A tyrosine sits on a strand at the site examined here, with hydrophobic side chains nearby and a basic tail at the end of the chain. The target is the KH-like domain of the GTPase Der from Streptococcus thermophilus, and the binder is a nanobody. Every structure and binding effect described below is computed rather than measured.

Target sequence: RRISSAVLNDVIMDAIAINPTPTDKGKRLKIFYGTQVSVKPPTFVIFVNEEELMHFSYMRFLENQIRQAFGFEGTPIHLIARKRK

Starting nanobody: QWQLVESGGGLVQAGGSLRLSCTASGFSSEIVIMGWYRQTAGNEREWVAFISSDKSTVYADSVKGRFTISRDNAKNTVYLQMNSLKPEDTAVYYCAADDLDNILTYGGSFGYWGQGTPVTVSS

Structure prediction before any mutation:
């Protein structure tokens, strides 16, 4: 139900190794780290360089990797991208 | 009313150390993320390090191995131990925090910021 930031970030790094982050207009999405901020529903904030570079398709890919890794199948989970700058 | 109060900045020679601290008070919900940014004149603020309430940390590449962030959750205080300081670490250092309510009810600004504490590293 609550996932440690260390384990979440290992899953995010493995996901980036399988499907590299997108590039748009010469900038690549950088993901600095994630952490879980709520359990009802499971909600994760992902800190990034530019929120607009987190395209829906990449966010859906990360949601699916997190759902599969932690057994949230059939549970709505929320990812929120926040610019850290 | 919320407050972030930084301290510990100053002048130090290259190779030296400083410890910054920042205490948060008056927030309406749990402070999930605390950390530090820095800014040089004429540039945008850049992140330095963050620590979550579970004490997981992340550092900018430019400070890894030299700086250590820690927090005391009971006091809502974050610390930045800065070792092996270089002239390029000279900046105003800002404490930053994000509480659960701000993260969940996003509609504008990210996080909350202190007034900053200047650090000068002389060569």
């Amino acid at each position: 139900r609550r996932i440690s930031s260390a384990v979440l970030n290992d899953v995010i790094m493995d996901a980036i190794a399988i499907n590299p982050t997108p590039t748009d207009k010469g900038k690549r999405l950088k993901i600095f780290y994630g952490t879980q901020v709520s359990v009802k529903p499971p909600t994760f904030v992902i800190f990034v360089n530019e929120e607009e570079l987190m395209h829906f398709s990449y966010m859906r890919f990360l949601e699916n990797q997190i759902r599969q890794a932690f057994g949230f199948e059939g549970t709505p989970i929320h990812l929120i991208a926040r610019k850290r700058k | 009313q919320w407050q972030l109060v930084e301290s510990g900045g100053g002048l130090v020679q290259a190779g030296g150390s400083l410890r910054l601290s920042c205490t948060a008070s008056g927030f309406s919900s749990e402070i999930v993320i605390m950390g530090w940014y820095r800014q040089t004149a004429g540039n945008e603020r850049e992140w330095v390090a963050f620590i979550s309430s579970d004490k997981s940390t992340v550092y900018a590449d430019s400070v890894k191995g030299r700086f250590t962030i820690s927090r005391d959750n009971a006091k809502n205080t974050v610390y930045l131990q800065m070792n092996s300081l270089k002239p390029e670490d000279t900046a105003v250092y800002y404490c930053a925090a994000d509480d659960l309510d701000n993260i969940l009810t996003y509609g504008g600004s990210f996080g909350y910021w202190g007034q900053g504490t200047p650090v000068t590293v002389s060569s």

Residues are numbered sequentially along each chain, not by an antibody scheme. At the start, binder I33, F50 and V58 surround that tyrosine, target Y33. CDR2 meets target S5, while CDR3 reaches target V37, V45 and R82. Each mutant is made from and compared with the reference, the best design so far.

## Mutant 1

How does I103L/G107S, in CDR3, affect the binder?

Result: It probably matches the reference, which stays. Leucine at 103 keeps target V37 and V45 and adds I80, while the backbone hydrogen bond to target R82 passes from binder position 103 to S107. The pose shifts, and packing is traded elsewhere too: binder I33 and F50 leave target Y33 as binder W47 arrives. Gains and losses may cancel.

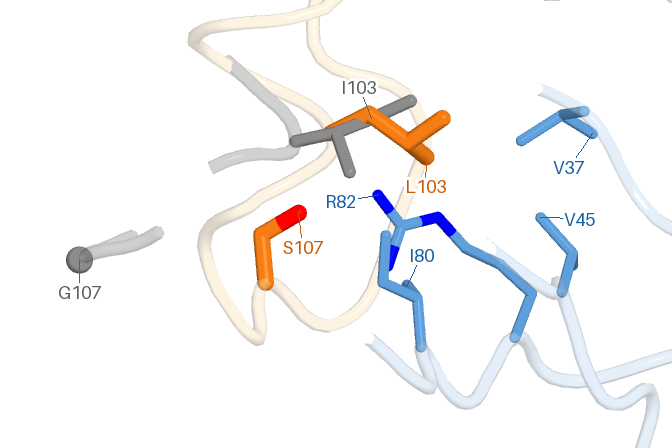
I103L/G107S near target V37, V45, I80 and R82, with the old binder laid onto the new pose, old side chains gray, new ones orange and target residues blue. Each close-up shows one of several predicted models, with close polar atoms joined by dashes; a bond that most other predictions lack is treated as absent in the text.

## Mutant 2

Following Y106D in CDR3, how does binding compare with the reference?

Result: Predicted binding is comparable, and the mutation is set aside. The binder's tyrosine rests against target R82, whereas aspartate finds no lasting partner despite its opposite charge. A few other contacts go, but new hydrogen bonds from binder S52 and S56 to target Y33 may compensate.

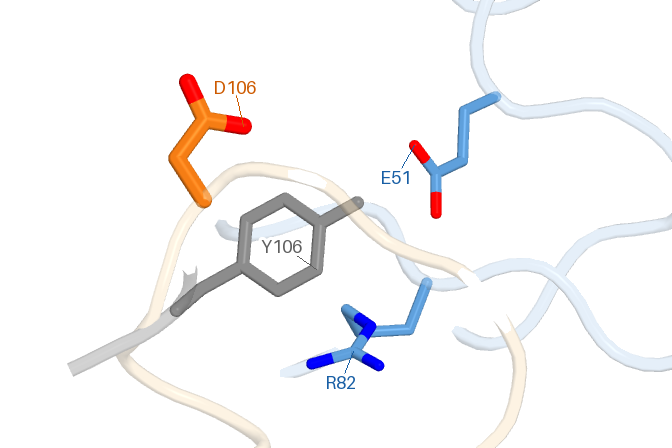
Y106D with target E51 and R82.

## Mutant 3

Would you keep S52A/Y106L or drop it?

Result: Drop it; predicted binding suffers. In the reference, S52 in CDR2 grazes target S5 and T35, and binder Y106 leans on target R82. The mutant cannot be placed reliably on the target, so contacts cannot tell us which mutation matters.

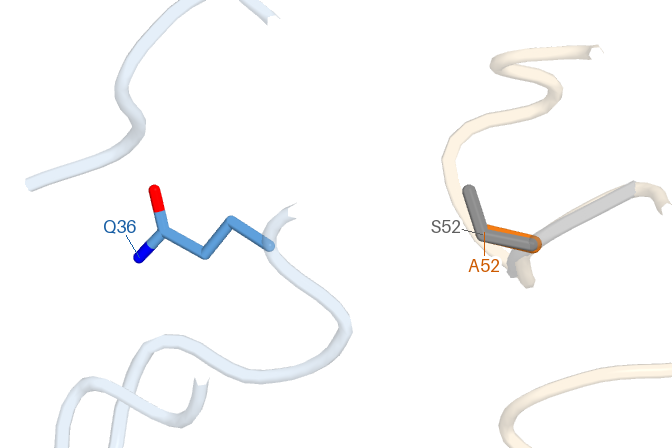
S52A near target Q36, with the old binder laid onto the new pose.

## Mutant 4

Does D54T, in CDR2, loosen the binder's hold?

Result: Yes, the hold is predicted to weaken, and D54 stays. The aspartate hydrogen-bonds to both the backbone and the side chain of target S5, at the start of a helix. Threonine yields no trustworthy pose. A carboxylate generally suits the exposed amides of a helix's first turn, and a neutral, branched side chain is probably a poor substitute.

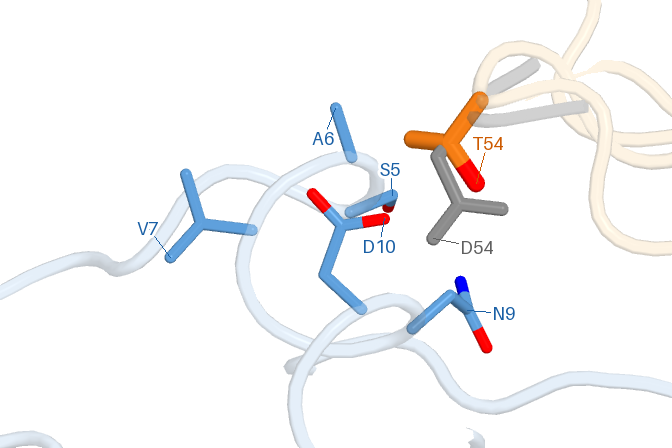
D54T near target S5, A6, V7, N9 and D10, with the old binder laid onto the new pose.

## Mutant 5

Should I33Q/F50S count as a gain-of-binding mutant?

Result: No, it is predicted to lose binding and is discarded. I33 in CDR1 lies against target Y33 and F47, and F50 in CDR2 against target Y33 and R84. With both made polar, no dependable pose emerges. Removing so much hydrophobic surface at once may be the cause, though neither mutation is tested alone.

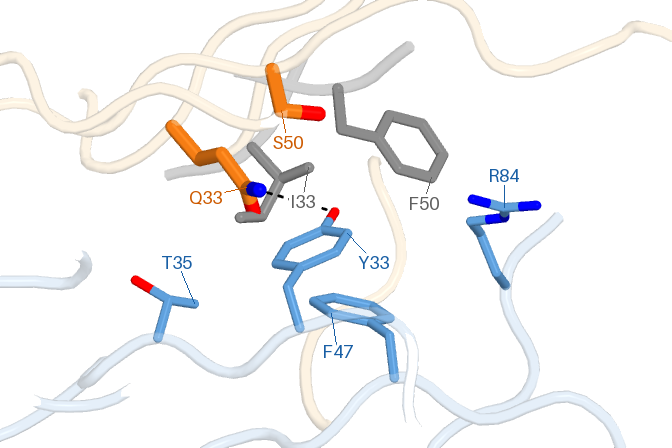
I33Q/F50S with target Y33, T35, F47 and R84.

## Mutant 6

What does S56Y/S109D do to the binder?

Result: It probably outperforms the reference, and both mutations carry forward. Serine at CDR2 position 56 touches only target S5, but tyrosine spans target S5, A6, N9 and Y33, bridging helix and strand. In CDR3, S109 has no stable contact, while D109 brushes the target's basic K83, R84 and K85. The broad ring and the complementary charge could both contribute.

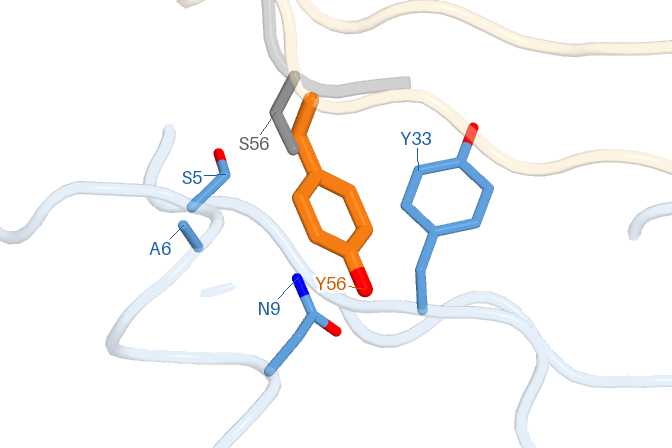
S56Y with target S5, A6, N9 and Y33.

## Mutant 7

After V58I/F110Q, how does the binder compare?

Result: It is expected to bind comparably, so the reference stands. Either aliphatic residue at CDR2 position 58 sits against target Y33. In CDR3, phenylalanine's packing against target R84 gives way to a backbone hydrogen bond from Q110, apparently a fair exchange.

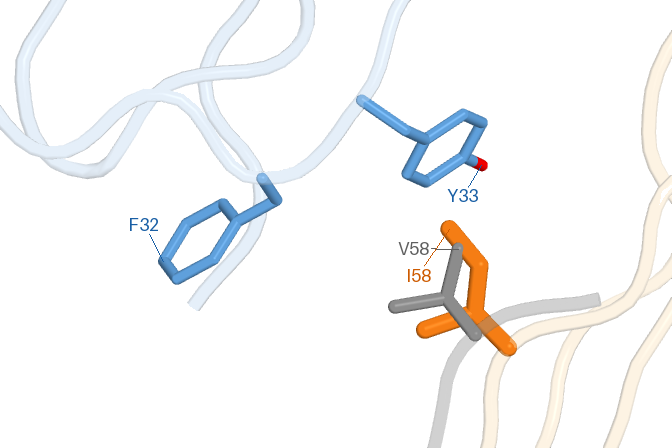
V58I with target F32 and Y33.

## Mutant 8

Is Y106G a mutation to keep or to drop?

Result: Keep it; predicted binding improves, making this the reference. By now binder Y106 only skims target R82, and glycine does the same, so the contacts do not explain the gain. Perhaps shedding a bulky, little-used ring lets CDR3 settle more easily.

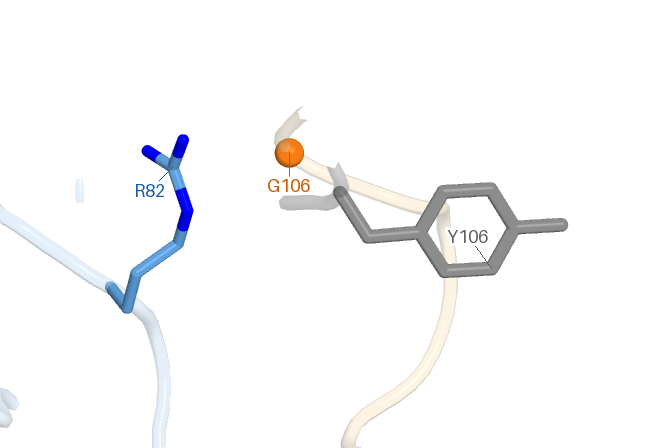
Y106G with target R82.

## Mutant 9

Does D101S/N102T, in CDR3, reduce the hold on the target?

Result: No, the modelled hold is about the same, and the reference remains. Binder position 101 has no steady partner before or after, and T102 gives up asparagine's faint touch on target R82. Neighbouring loop residues gain contacts with target F47, R82 and K85, without evident benefit.

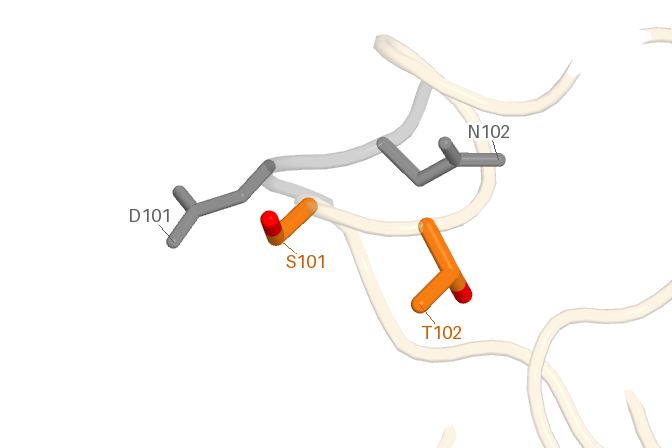
D101S/N102T, with no target residue close enough to be drawn.

## Mutant 10

Is S52A/I103L a gain-of-binding mutant?

Result: Yes, it gains slightly in predicted binding and becomes the reference. Binder A52, like serine, hardly reaches target S5 and T35. Binder L103 retains the packing with target V45 and the backbone hydrogen bond to R82, and adds target F47. Leucine's different branching may fit this hydrophobic patch, but neither mutation is isolated, and neither of their earlier pairings improves the design.

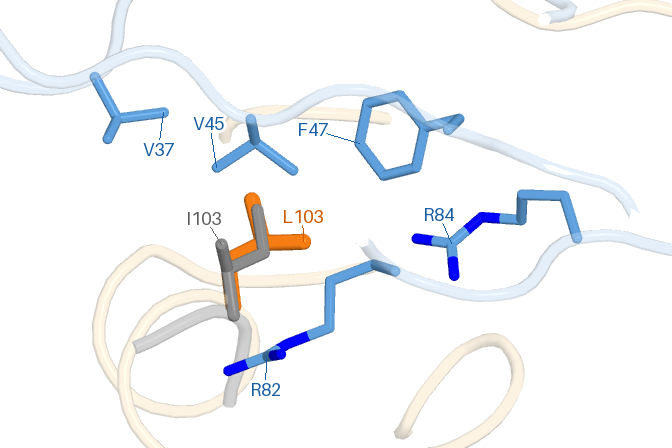
I103L with target V37, V45, F47, R82 and R84.

## Mutant 11

How does I33L/Y56S affect the binder?

Result: It probably underperforms the reference by a wide margin and is rejected. Binder L33 keeps isoleucine's contacts with target Y33 and F47. Binder S56 still touches target S5, but replaces the ring's packing against target A6, N9 and Y33 with hydrogen bonds to A6 and Y33. Taken with mutant 6, this suggests that the ring matters, although I33L may share the blame.

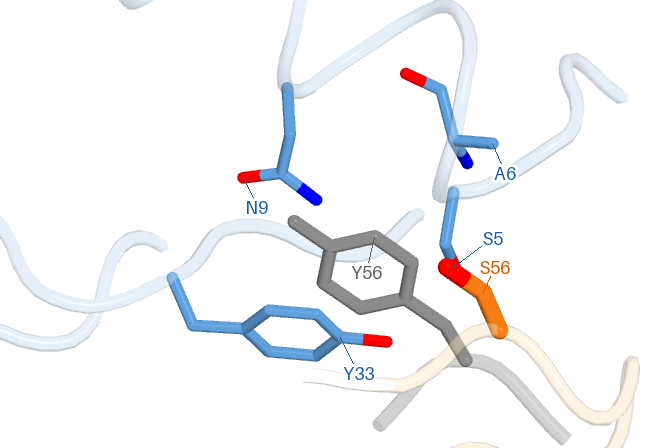
Y56S with target S5, A6, N9 and Y33.

## Mutant 12

Following F50V/V58R, both in CDR2, how does binding compare?

Result: The mutant is predicted to bind better and replaces the reference. The smaller V50 still meets target Y33. Binder R58 also preserves packing there, and its long side chain adds a hydrogen bond to the backbone of target F32. Elsewhere, binder D109 gains a backbone hydrogen bond to target R84. Valine may make room for arginine, but the credit belongs to the pair.

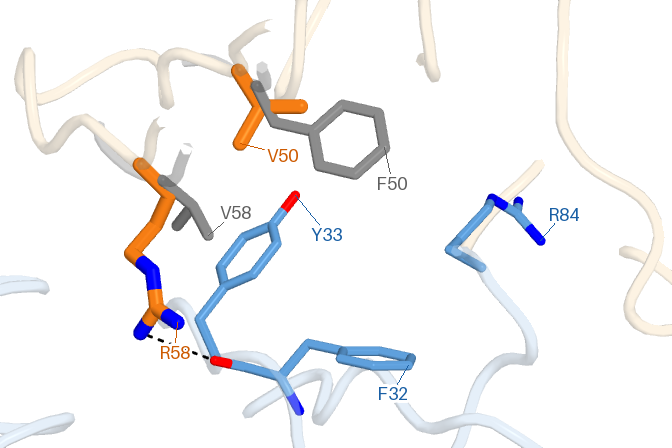
F50V/V58R with target F32, Y33 and R84.

## Mutant 13

Would you keep S29G/G106S?

Result: Either way, predicted binding hardly shifts, so the reference is retained. Position 29 in CDR1 makes no lasting contact in either form. Binder G106 now has a backbone hydrogen bond to target R82, which serine supplies too. A new salt bridge from binder E30 to target R2 and a hydrogen bond from binder G108 to target E51 bring no clear advantage.

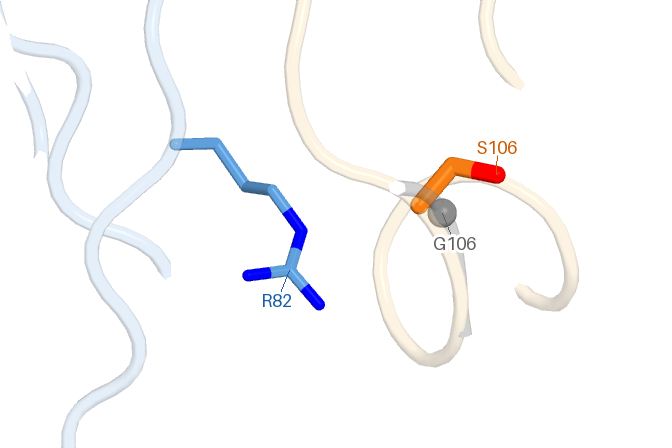
G106S with target R82.

## Mutant 14

Does I33E/G107S weaken the binder's grip?

Result: No, the computed grip is essentially unaffected, and the reference stays. Binder E33 keeps the packing with target Y33 and F47, adding a hydrogen bond to Y33 and a salt bridge with target R84. Position 107 in CDR3 remains at the fringe. Binder L104 and D109 lose backbone hydrogen bonds to target R82 and R84, which may offset the gains.

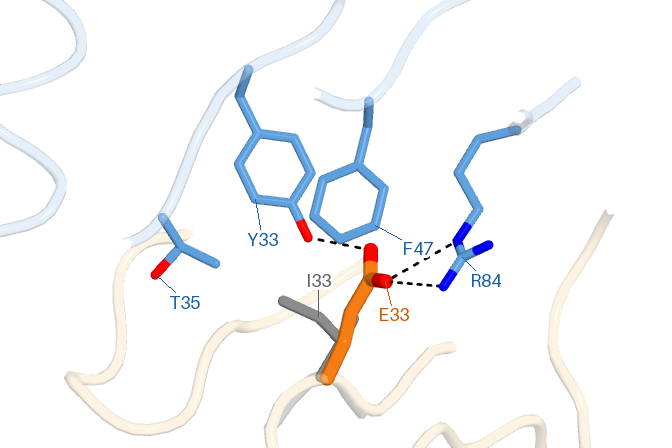
I33E with target Y33, T35, F47 and R84.

## What the target wants

The best design is mutant 12, carrying F50V/S52A/S56Y/V58R/I103L/Y106G/S109D. It is predicted to bind far better than the start, with a confidently modelled interface.

Final nanobody: QWQLVESGGGLVQAGGSLRLSCTASGFSSEIVIMGWYRQTAGNEREWVAVIASDKYTRYADSVKGRFTISRDNAKNTVYLQMNSLKPEDTAVYYCAADDLDNLLTGGGDFGYWGQGTPVTVSS

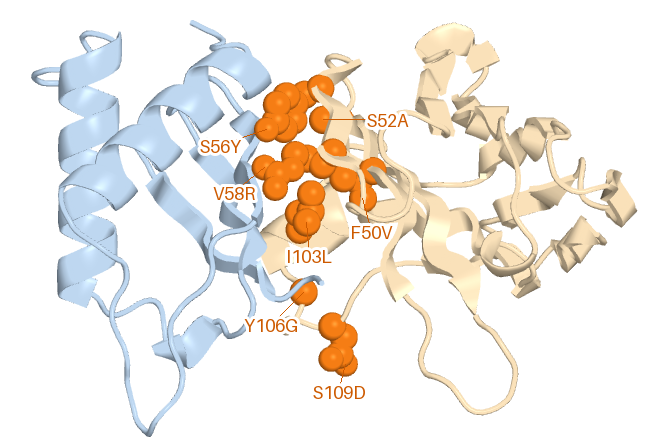
The whole final complex, with the target pale blue, the binder pale orange and side chains that differ from the start as orange spheres.

The predictions favor surrounding target Y33. In the binder, that means a broad aromatic ring at 56 that also covers the helix, and valine at 50 paired with arginine at 58. Binder position 33 packs against target Y33 and F47; isoleucine serves, and glutamate appears tolerated with target R84 as a partner. Aspartate at binder position 54 holds target S5.

In CDR3, they favor aliphatic residues at 100 and 103 against target V37, V45 and F47, and a small residue at 106, with the loop's backbone hydrogen-bonding to target R82 and R84. Binder E44 and D98 supply negative charges for target K85 and R84, respectively.

They disfavor threonine at binder position 54, making 33 and 50 polar together, the S52A/Y106L pair and, most strongly, I33L/Y56S, which removes the ring that bridges helix and strand.